The target is a bacterial NifU-like protein.

Target sequence: MSDAADLYQELILQHSRTPRHFGPLPQATHTAAGDNPLCGDRYQIRVQVDENGIIRDGAFEGVGCAISKASGSLLLDAVIGHSRDEFERLFQDFHAVVRGDEQSPAAIARLGKLAAFAGIWKYPARVKCAILCWHALRGALAGEHSATTE

Starting minibinder sequence: MTLEEALEKLAEKLAEEFDDDDDKNITDAMMNITAVIYLYKNGMSSALEAFKENPGYLESLKKALKSKKLDKEIRDLIKEIIEIVENN

The predicted pose of the binder on its target:
């Protein structure tokens, strides 16, 4: 094994082939689309948020690149069971790392499995792939007050 | 063996023996130990520092021991890593 970067790529590809949380969510309370016009990645993000603001379940479906699919799978893994405020803090931390604004190993380590994306800022187009589902989830949560129009 | 040597051996063994359709606890552990290896090779001073920064890395190894798919060699490596981290 030459280095850890090669192993990270393989693990990202594994998540893209069999993503967790991929499929419908009939009990969803919030939904939004994510669309990357440059590469055609398109996802629907659906979550069930309870009356206390806790994300109780989530799913996504659509089409996209390996990076966007893996990121969506790991996002939902990380936010189910957590509040919208906890999601927002996680997204801010993840976004700073993938943009290269935060490069501290300690900050990257706090992301856990999401540390797999830490080097992606070297490829700016890939940053959009990595954050697509995160933006969609933020949009879904922001639209919770328009239940009949969502 | 050192913590770093044990981690790299564990990562190699898991990659040889498991695909992406295996036990969630195994695949989470694979991803987490790979993150630890990445960190100490890319700016963190040691693997131990990574384990201290995120307790979830050690927790995922403990969860992996619940899997019945692990052979004895892999189980022994995981136990050795846990012992080193908990004793330092």
């Amino acid at each position: 094994m030459s280095d850890a970067a090669d192993l990270y790529q393989e693990l990202i590809l594994q998540h893209s082939r069999t993503p967790r949380h991929f499929g419908p969510l009939p009990q969803a309370t919030h939904t939004a689309a994510g669309d990357n016009p440059l590469c055609g990645d398109r996802y629907q993000i659906r979550v069930q948020v309870d009356e206390n603001g806790i994300i109780r379940d989530g799913a996504f479906e659509g089409v996209g690149c390996a990076i966007s699919k893996a990121s969506g799978s790991l996002l939902l893994d990380a936010v189910i069971g957590h509040s919208r405020d906890e999601f927002e803090r996680l997204f801010q931390d993840f976004h700073a790392v993938v943009r290269g604004d935060e490069q501290s190993p300690a900050a990257i380590a706090r992301l856990g499995k999401l540390a797999a994306f830490a080097g992606i800022w070297k490829y700016p187009a890939r940053v959009k792939c990595a954050i697509l589902c995160w933006h969609a989830l933020r949009g879904a949560l922001a639209g919770e007050h328009s239940a009949t129009t969502e | 063996m050192t913590l770093e040597e044990a981690l790299e051996k564990l990562a190699e063994k898991l990659a040889e023996e498991f695909d992406d359709d295996d036990d969630k606890n195994i695949t989470d552990a694979m991803m987490n130990i790979t993150a630890v290896i990445y960190l100490y090779k890319n700016g963190m001073s040691s693997a131990l520092e990574a384990f201290k920064e995120n307790p979830g890395y050690l927790e995922s190894l403990k969860k992996a021991l619940k899997s019945k798919k692990l052979d004895k060699e892999i189980r022994d490596l995981i136990k050795e890593i846990i012992e080193i981290v908990e004793n330092n």

All structures and outcomes here are computed predictions rather than measurements, and real binding may differ.

The first candidate carries the binder mutations Asp20→Gly, Glu53→Asn and Asn54→Met, and it ranks worse than the starting design. Originally, Asp20 rests against the target's Gln14, Glu53 forms a salt bridge with its Arg110, and Asn54 hydrogen-bonds to the backbone of its Ala109. The mutant cannot be placed reliably on the target, so the cause is unresolved. The starting design remains the reference, the best design so far and the basis for the next candidate.

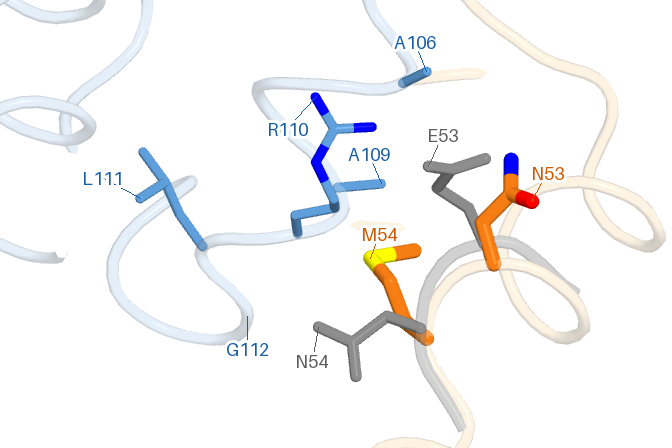
Glu53→Asn and Asn54→Met are overlaid on the earlier pose near target Ala109 and Arg110, with old side chains gray, new ones orange and target residues blue. Dashes in these pictures mark polar contacts in a single prediction; the text goes by what most predictions agree on, which may be fewer bonds.

Asp28→Ser, Tyr38→Phe and Tyr57→Met together also score below the reference. Serine lacks the charge that pairs Asp28 with the target's Arg20 and Lys113, and methionine lacks the hydroxyl with which Tyr57 can bond to the target backbone. Phenylalanine keeps the ring that lay against target Tyr8. The new binding geometry is uncertain, and no single mutation can be blamed.

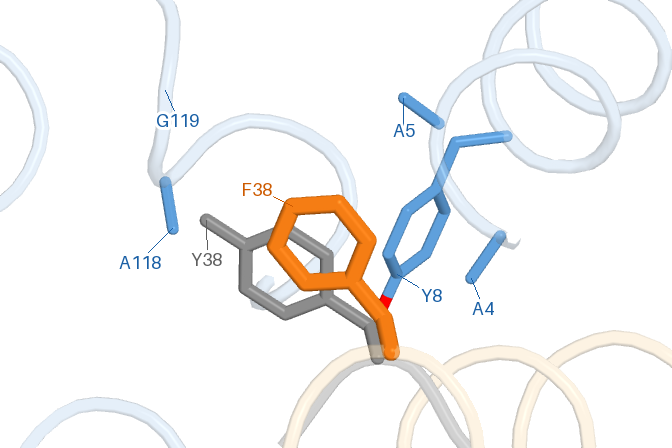
Tyr38→Phe is overlaid on the earlier pose beside target Tyr8 and Ala118.

With Asn32→Tyr, Thr34→Ala and Glu53→Ile, the modelled interface improves greatly. Asn32 only grazed the target's Gly112 and Lys113, whereas tyrosine settles against both, plausibly because glycine leaves room for a ring. Ala34 keeps contact with target Leu7 and Tyr8 but lets go of Leu11. Ile53 gives up the salt bridge and lies against target Ala106, Ala109 and Arg110, whose methyl and methylene groups should suit a nonpolar partner. The credit cannot be divided, and all three mutations enter the new reference.

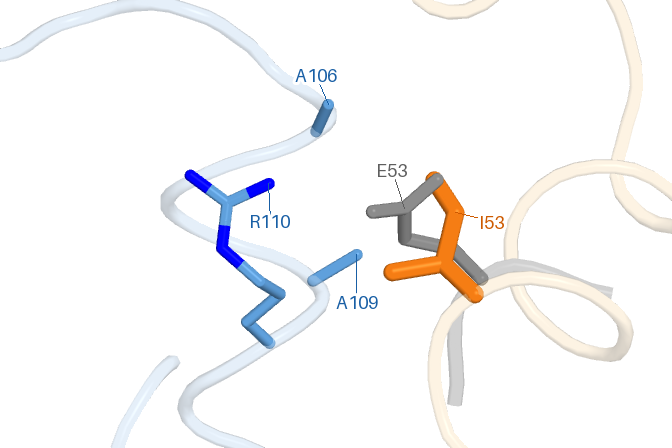
Glu53→Ile is shown with target Ala106, Ala109 and Arg110.

Met30→Val, in the binder's second helix, leaves the ranking about the same. Both side chains touch target Leu11, so the shorter one appears to do an equivalent hydrophobic job. The reference keeps methionine.

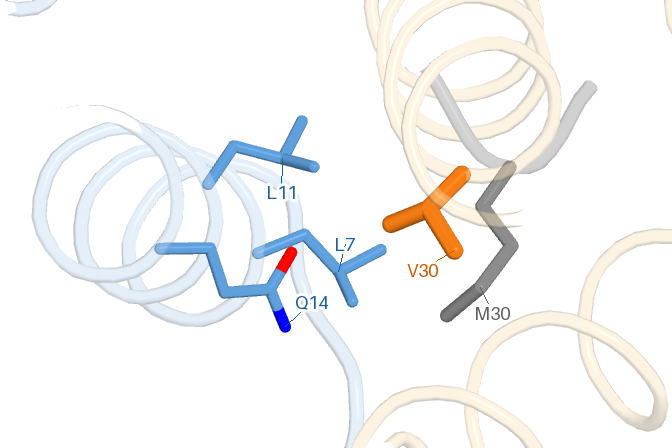
Met30→Val is shown beside target Leu7, Leu11 and Gln14.

Asp20→Ala, in the loop before that helix, is predicted to improve binding. In the reference, aspartate only brushes the target's Gln14 and Arg17. Alanine sits against Gln14 and hydrogen-bonds to it through the binder backbone, while binder Thr27 gains a hydrogen bond to target Arg20. A small, uncharged side chain may let the loop approach more closely. Ala20 is carried forward.

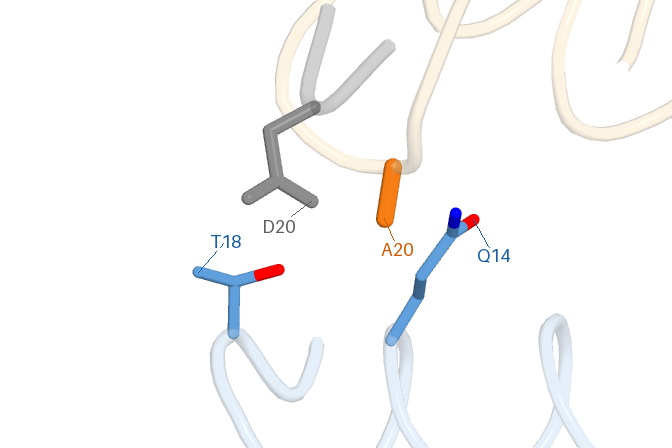
Asp20→Ala appears near target Gln14 and Thr18, with the old binder overlaid on the new pose.

A candidate with Ala11→Gln and Asp28→Glu scores far below the reference. Gln11, in the binder's first helix, makes fuller contact with target Leu7 than alanine did. Glu28 keeps the salt bridges to target Arg20 and Lys113 and remains near the like charge of target Asp77. These contacts do not explain the drop, and neither mutation is kept.

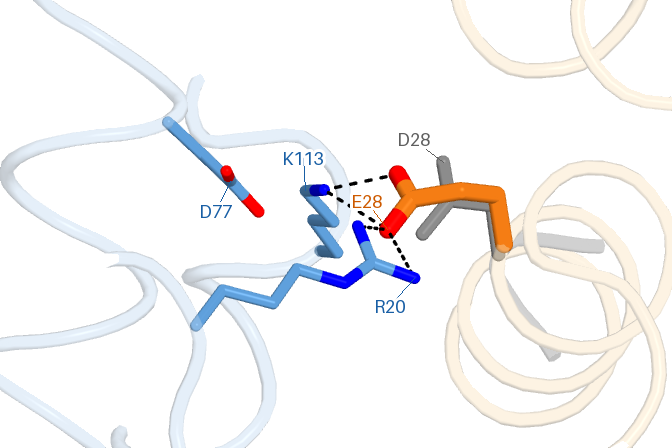
Asp28→Glu is shown among target Arg20, Asp77 and Lys113.

Asp19→Leu ranks about level with the reference. This loop position goes from skimming target Gln14 to forming a backbone hydrogen bond with it and leaning on target Glu10. However, binder Ala20 loses its packing against Gln14, and binder Thr27 its bond to target Arg20. Gains and losses may cancel, and the reference stands.

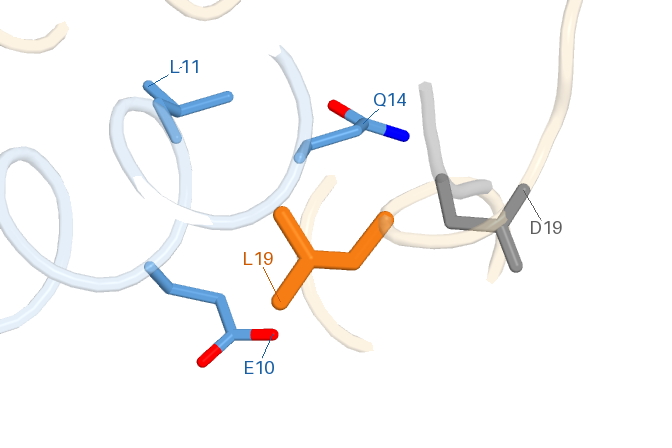
Asp19→Leu is shown with target Glu10, Leu11 and Gln14.

Met30→Leu makes no clear difference to predicted binding. Leucine touches target Leu11, as methionine and valine do, suggesting that the position tolerates several nonpolar shapes. Elsewhere, binder Met31 picks up target His15 while binder Ile37 loses target Ala4. The reference is unchanged.

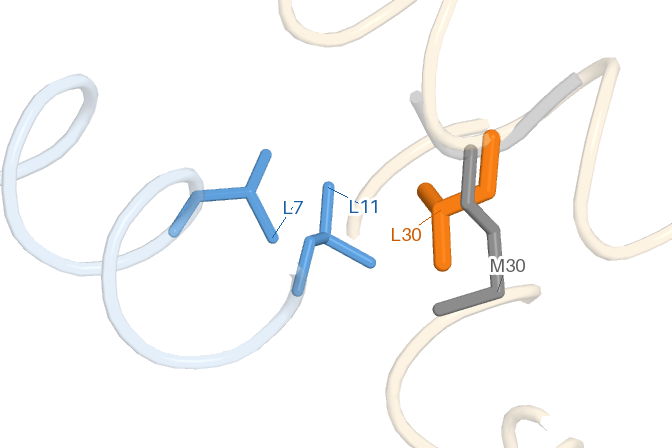
Met30→Leu appears beside target Leu7 and Leu11.

The modelled interface deteriorates sharply with Leu39→Thr, Lys41→Phe and Ile53→Met. In the reference, Leu39 covers the target's Pro105, Ile108 and Ala109, Ile53 covers the adjoining patch, and Lys41 has no stable partner. No dependable arrangement emerges for the mutant. A smaller, more polar threonine may suit that hydrophobic surface poorly, but its effect cannot be separated from the others.

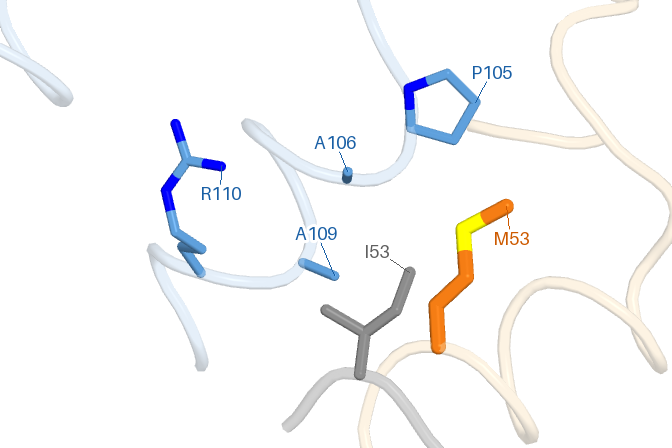
Ile53→Met is shown with target Pro105, Ala106, Ala109 and Arg110.

Ala50→Val, in the binder's third helix, scores on a par with the reference. Like alanine, valine makes only glancing contact with target Ala109, so the extra bulk adds no real packing. Binder Asn54 also loses its hydrogen bond to that residue's backbone. Ala50 stays.

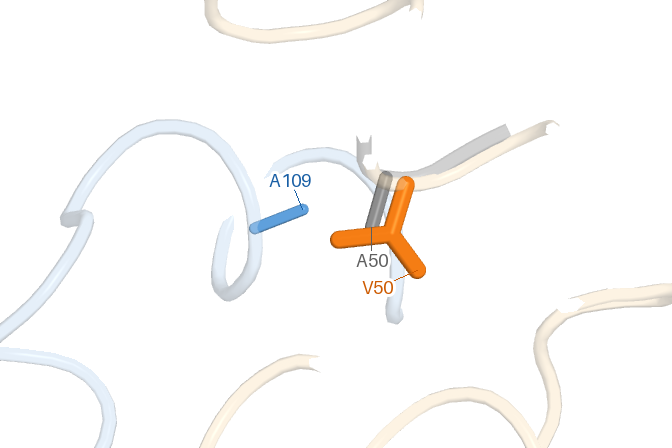
Ala50→Val is shown near target Ala109.

Tyr32→Ile with Asn54→Asp is predicted to impair binding severely. The reference has the Tyr32 ring against target Gly112 and Lys113, and Asn54 bonded to the backbone of target Ala109 and Arg110. Isoleucine offers no flat ring, and an aspartate side chain cannot donate hydrogen bonds to backbone carbonyls. Either could matter, but the mutant's placement is too uncertain to tell.

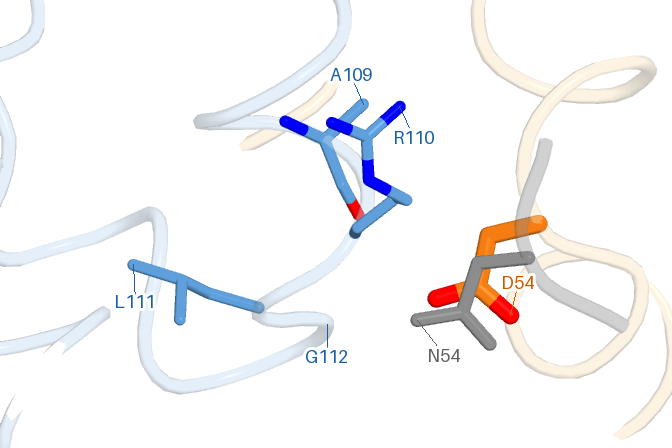
Asn54→Asp is shown beside target residues Ala109 through Gly112.

Ile53→Val ranks worse than the reference. Valine still meets the target's Ala109 and Arg110 but no longer reaches Ala106. As this lone mutation removes just one carbon and preserves the branched, nonpolar character, reach is the likely explanation. Isoleucine is retained.

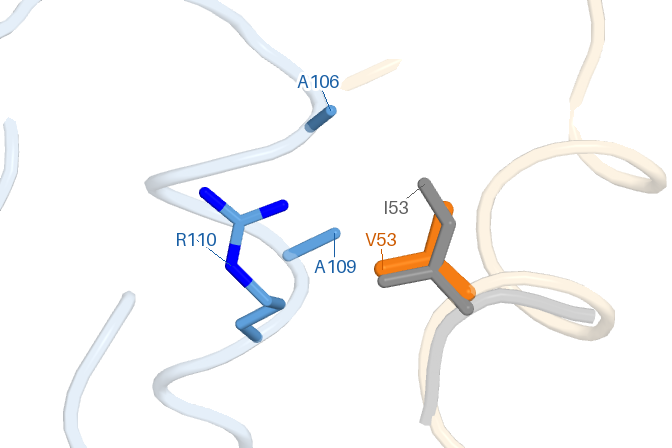
Ile53→Val appears with target Ala106, Ala109 and Arg110.

Tyr38→Phe and Tyr57→Phe each remove a hydroxyl, and the pair scores below the reference. Phe38 preserves the contacts with target Tyr8 and Ala118. Phe57, in the binder's fourth helix, still touches target Ala109 but loses the hydrogen bond to its backbone and the contact with target Gly112. This points toward position 57 without isolating it, and both tyrosines stay.

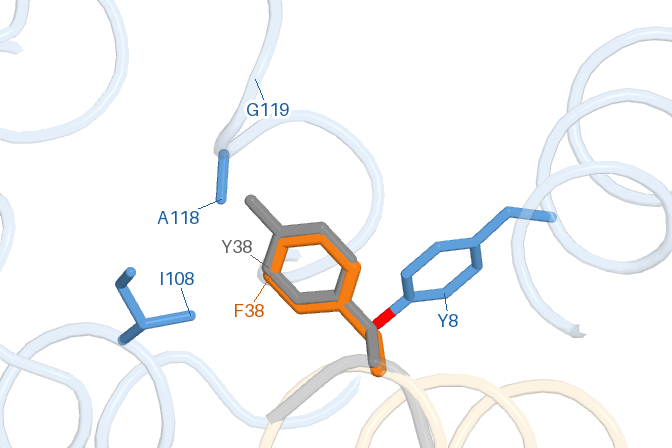
Tyr38→Phe is shown among target Tyr8, Ile108, Ala118 and Gly119.

With Met31→Leu and Ala35→Leu in the second helix, the candidate ranks far worse. Methionine reaches target Leu74, whereas Leu31 loses it and picks up target Leu7 and Tyr8. Ala35 offered a backbone hydrogen bond to Tyr8, while Leu35 puts its side chain against the target's Tyr8, Gly112 and Ala115. Meanwhile, target Arg20 loses its hydrogen bond with binder Thr27 and its salt bridge with binder Asp28. The altered shapes may displace the helix, so that new nonpolar contacts come at the expense of polar ones.

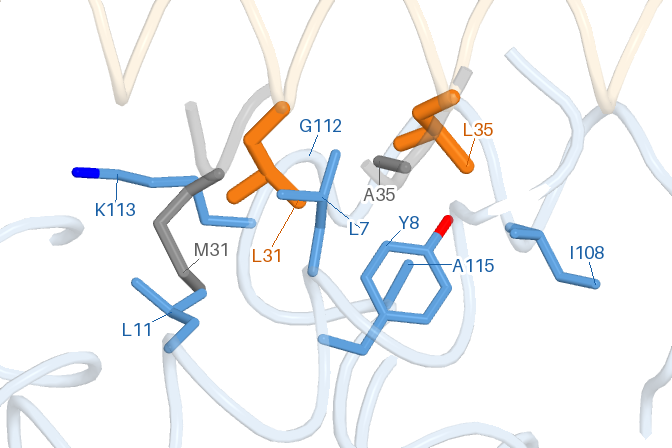
Met31→Leu and Ala35→Leu are shown with target Leu7, Tyr8, Leu11, Gly112, Lys113 and Ala115.

When Asp19→Leu and Met30→Leu are combined, the modelled interface improves. Leu19 again contacts target Glu10 and bonds to Gln14 through its backbone, but now also reaches target Leu11. Leu30 extends from Leu11 to target Leu7. Each mutation was neutral alone, so the leucines appear to cooperate in covering this hydrophobic face of the target helix. Both join the reference.

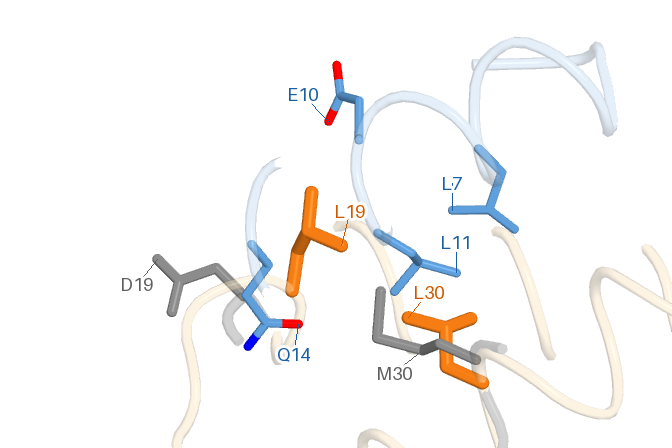
Asp19→Leu and Met30→Leu are shown with target Leu7, Glu10, Leu11 and Gln14.

Lys41→Ile leaves predicted binding essentially unchanged. Neither side chain makes lasting contact with the target from this spot on the second helix, so the added hydrophobicity presumably has nothing to cover. Lysine stays.

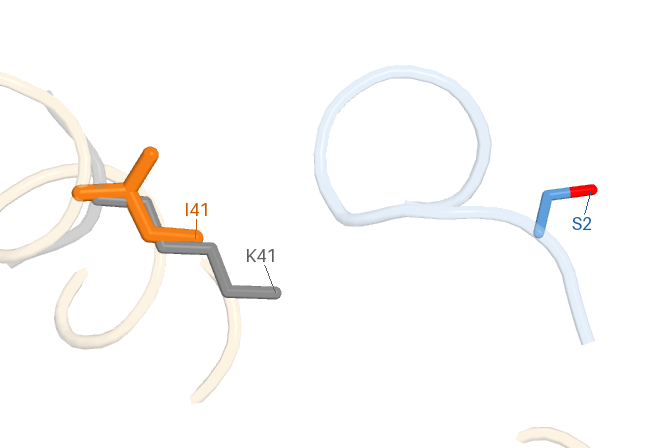
Lys41→Ile is shown with target Ser2.

The best design overall carries Asp19→Leu, Asp20→Ala, Met30→Leu, Asn32→Tyr, Thr34→Ala and Glu53→Ile. It ranks far better than the start, and its interface is predicted with confidence.

Final sequence: MTLEEALEKLAEKLAEEFLADDDKNITDALMYIAAVIYLYKNGMSSALEAFKINPGYLESLKKALKSKKLDKEIRDLIKEIIEIVENN

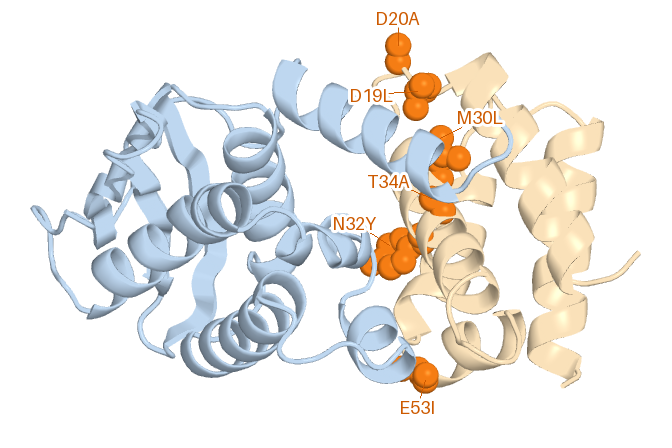
The whole final complex has the target in pale blue, the binder in pale orange and the side chains that differ from the start as orange spheres.

The predictions favor a binder that covers two largely nonpolar surfaces. Around the target's Leu7, Tyr8 and Leu11, they favor leucines together at binder positions 19 and 30, a long, flexible Met31, small residues at 34 and 35, and an aromatic ring at 38. Along the target stretch from Pro105 to Lys113, they favor binder Leu39, the ring of Tyr32 and the reach of Ile53.

Polar contacts complete the modelled interface. Binder Asp28 pairs with target Arg20 and Lys113, binder Thr27 bonds to Arg20, and binder Asn54 and Tyr57 bond to the target backbone. Alanine is preferred to aspartate at binder position 20, near target Gln14.

The most direct warning is against shortening Ile53 to valine. On the evidence of combined mutations only, the predictions also discourage replacing Asp28, Met31, Tyr32 or Leu39, enlarging Ala35, or removing the hydrogen-bond donors at binder positions 54 and 57.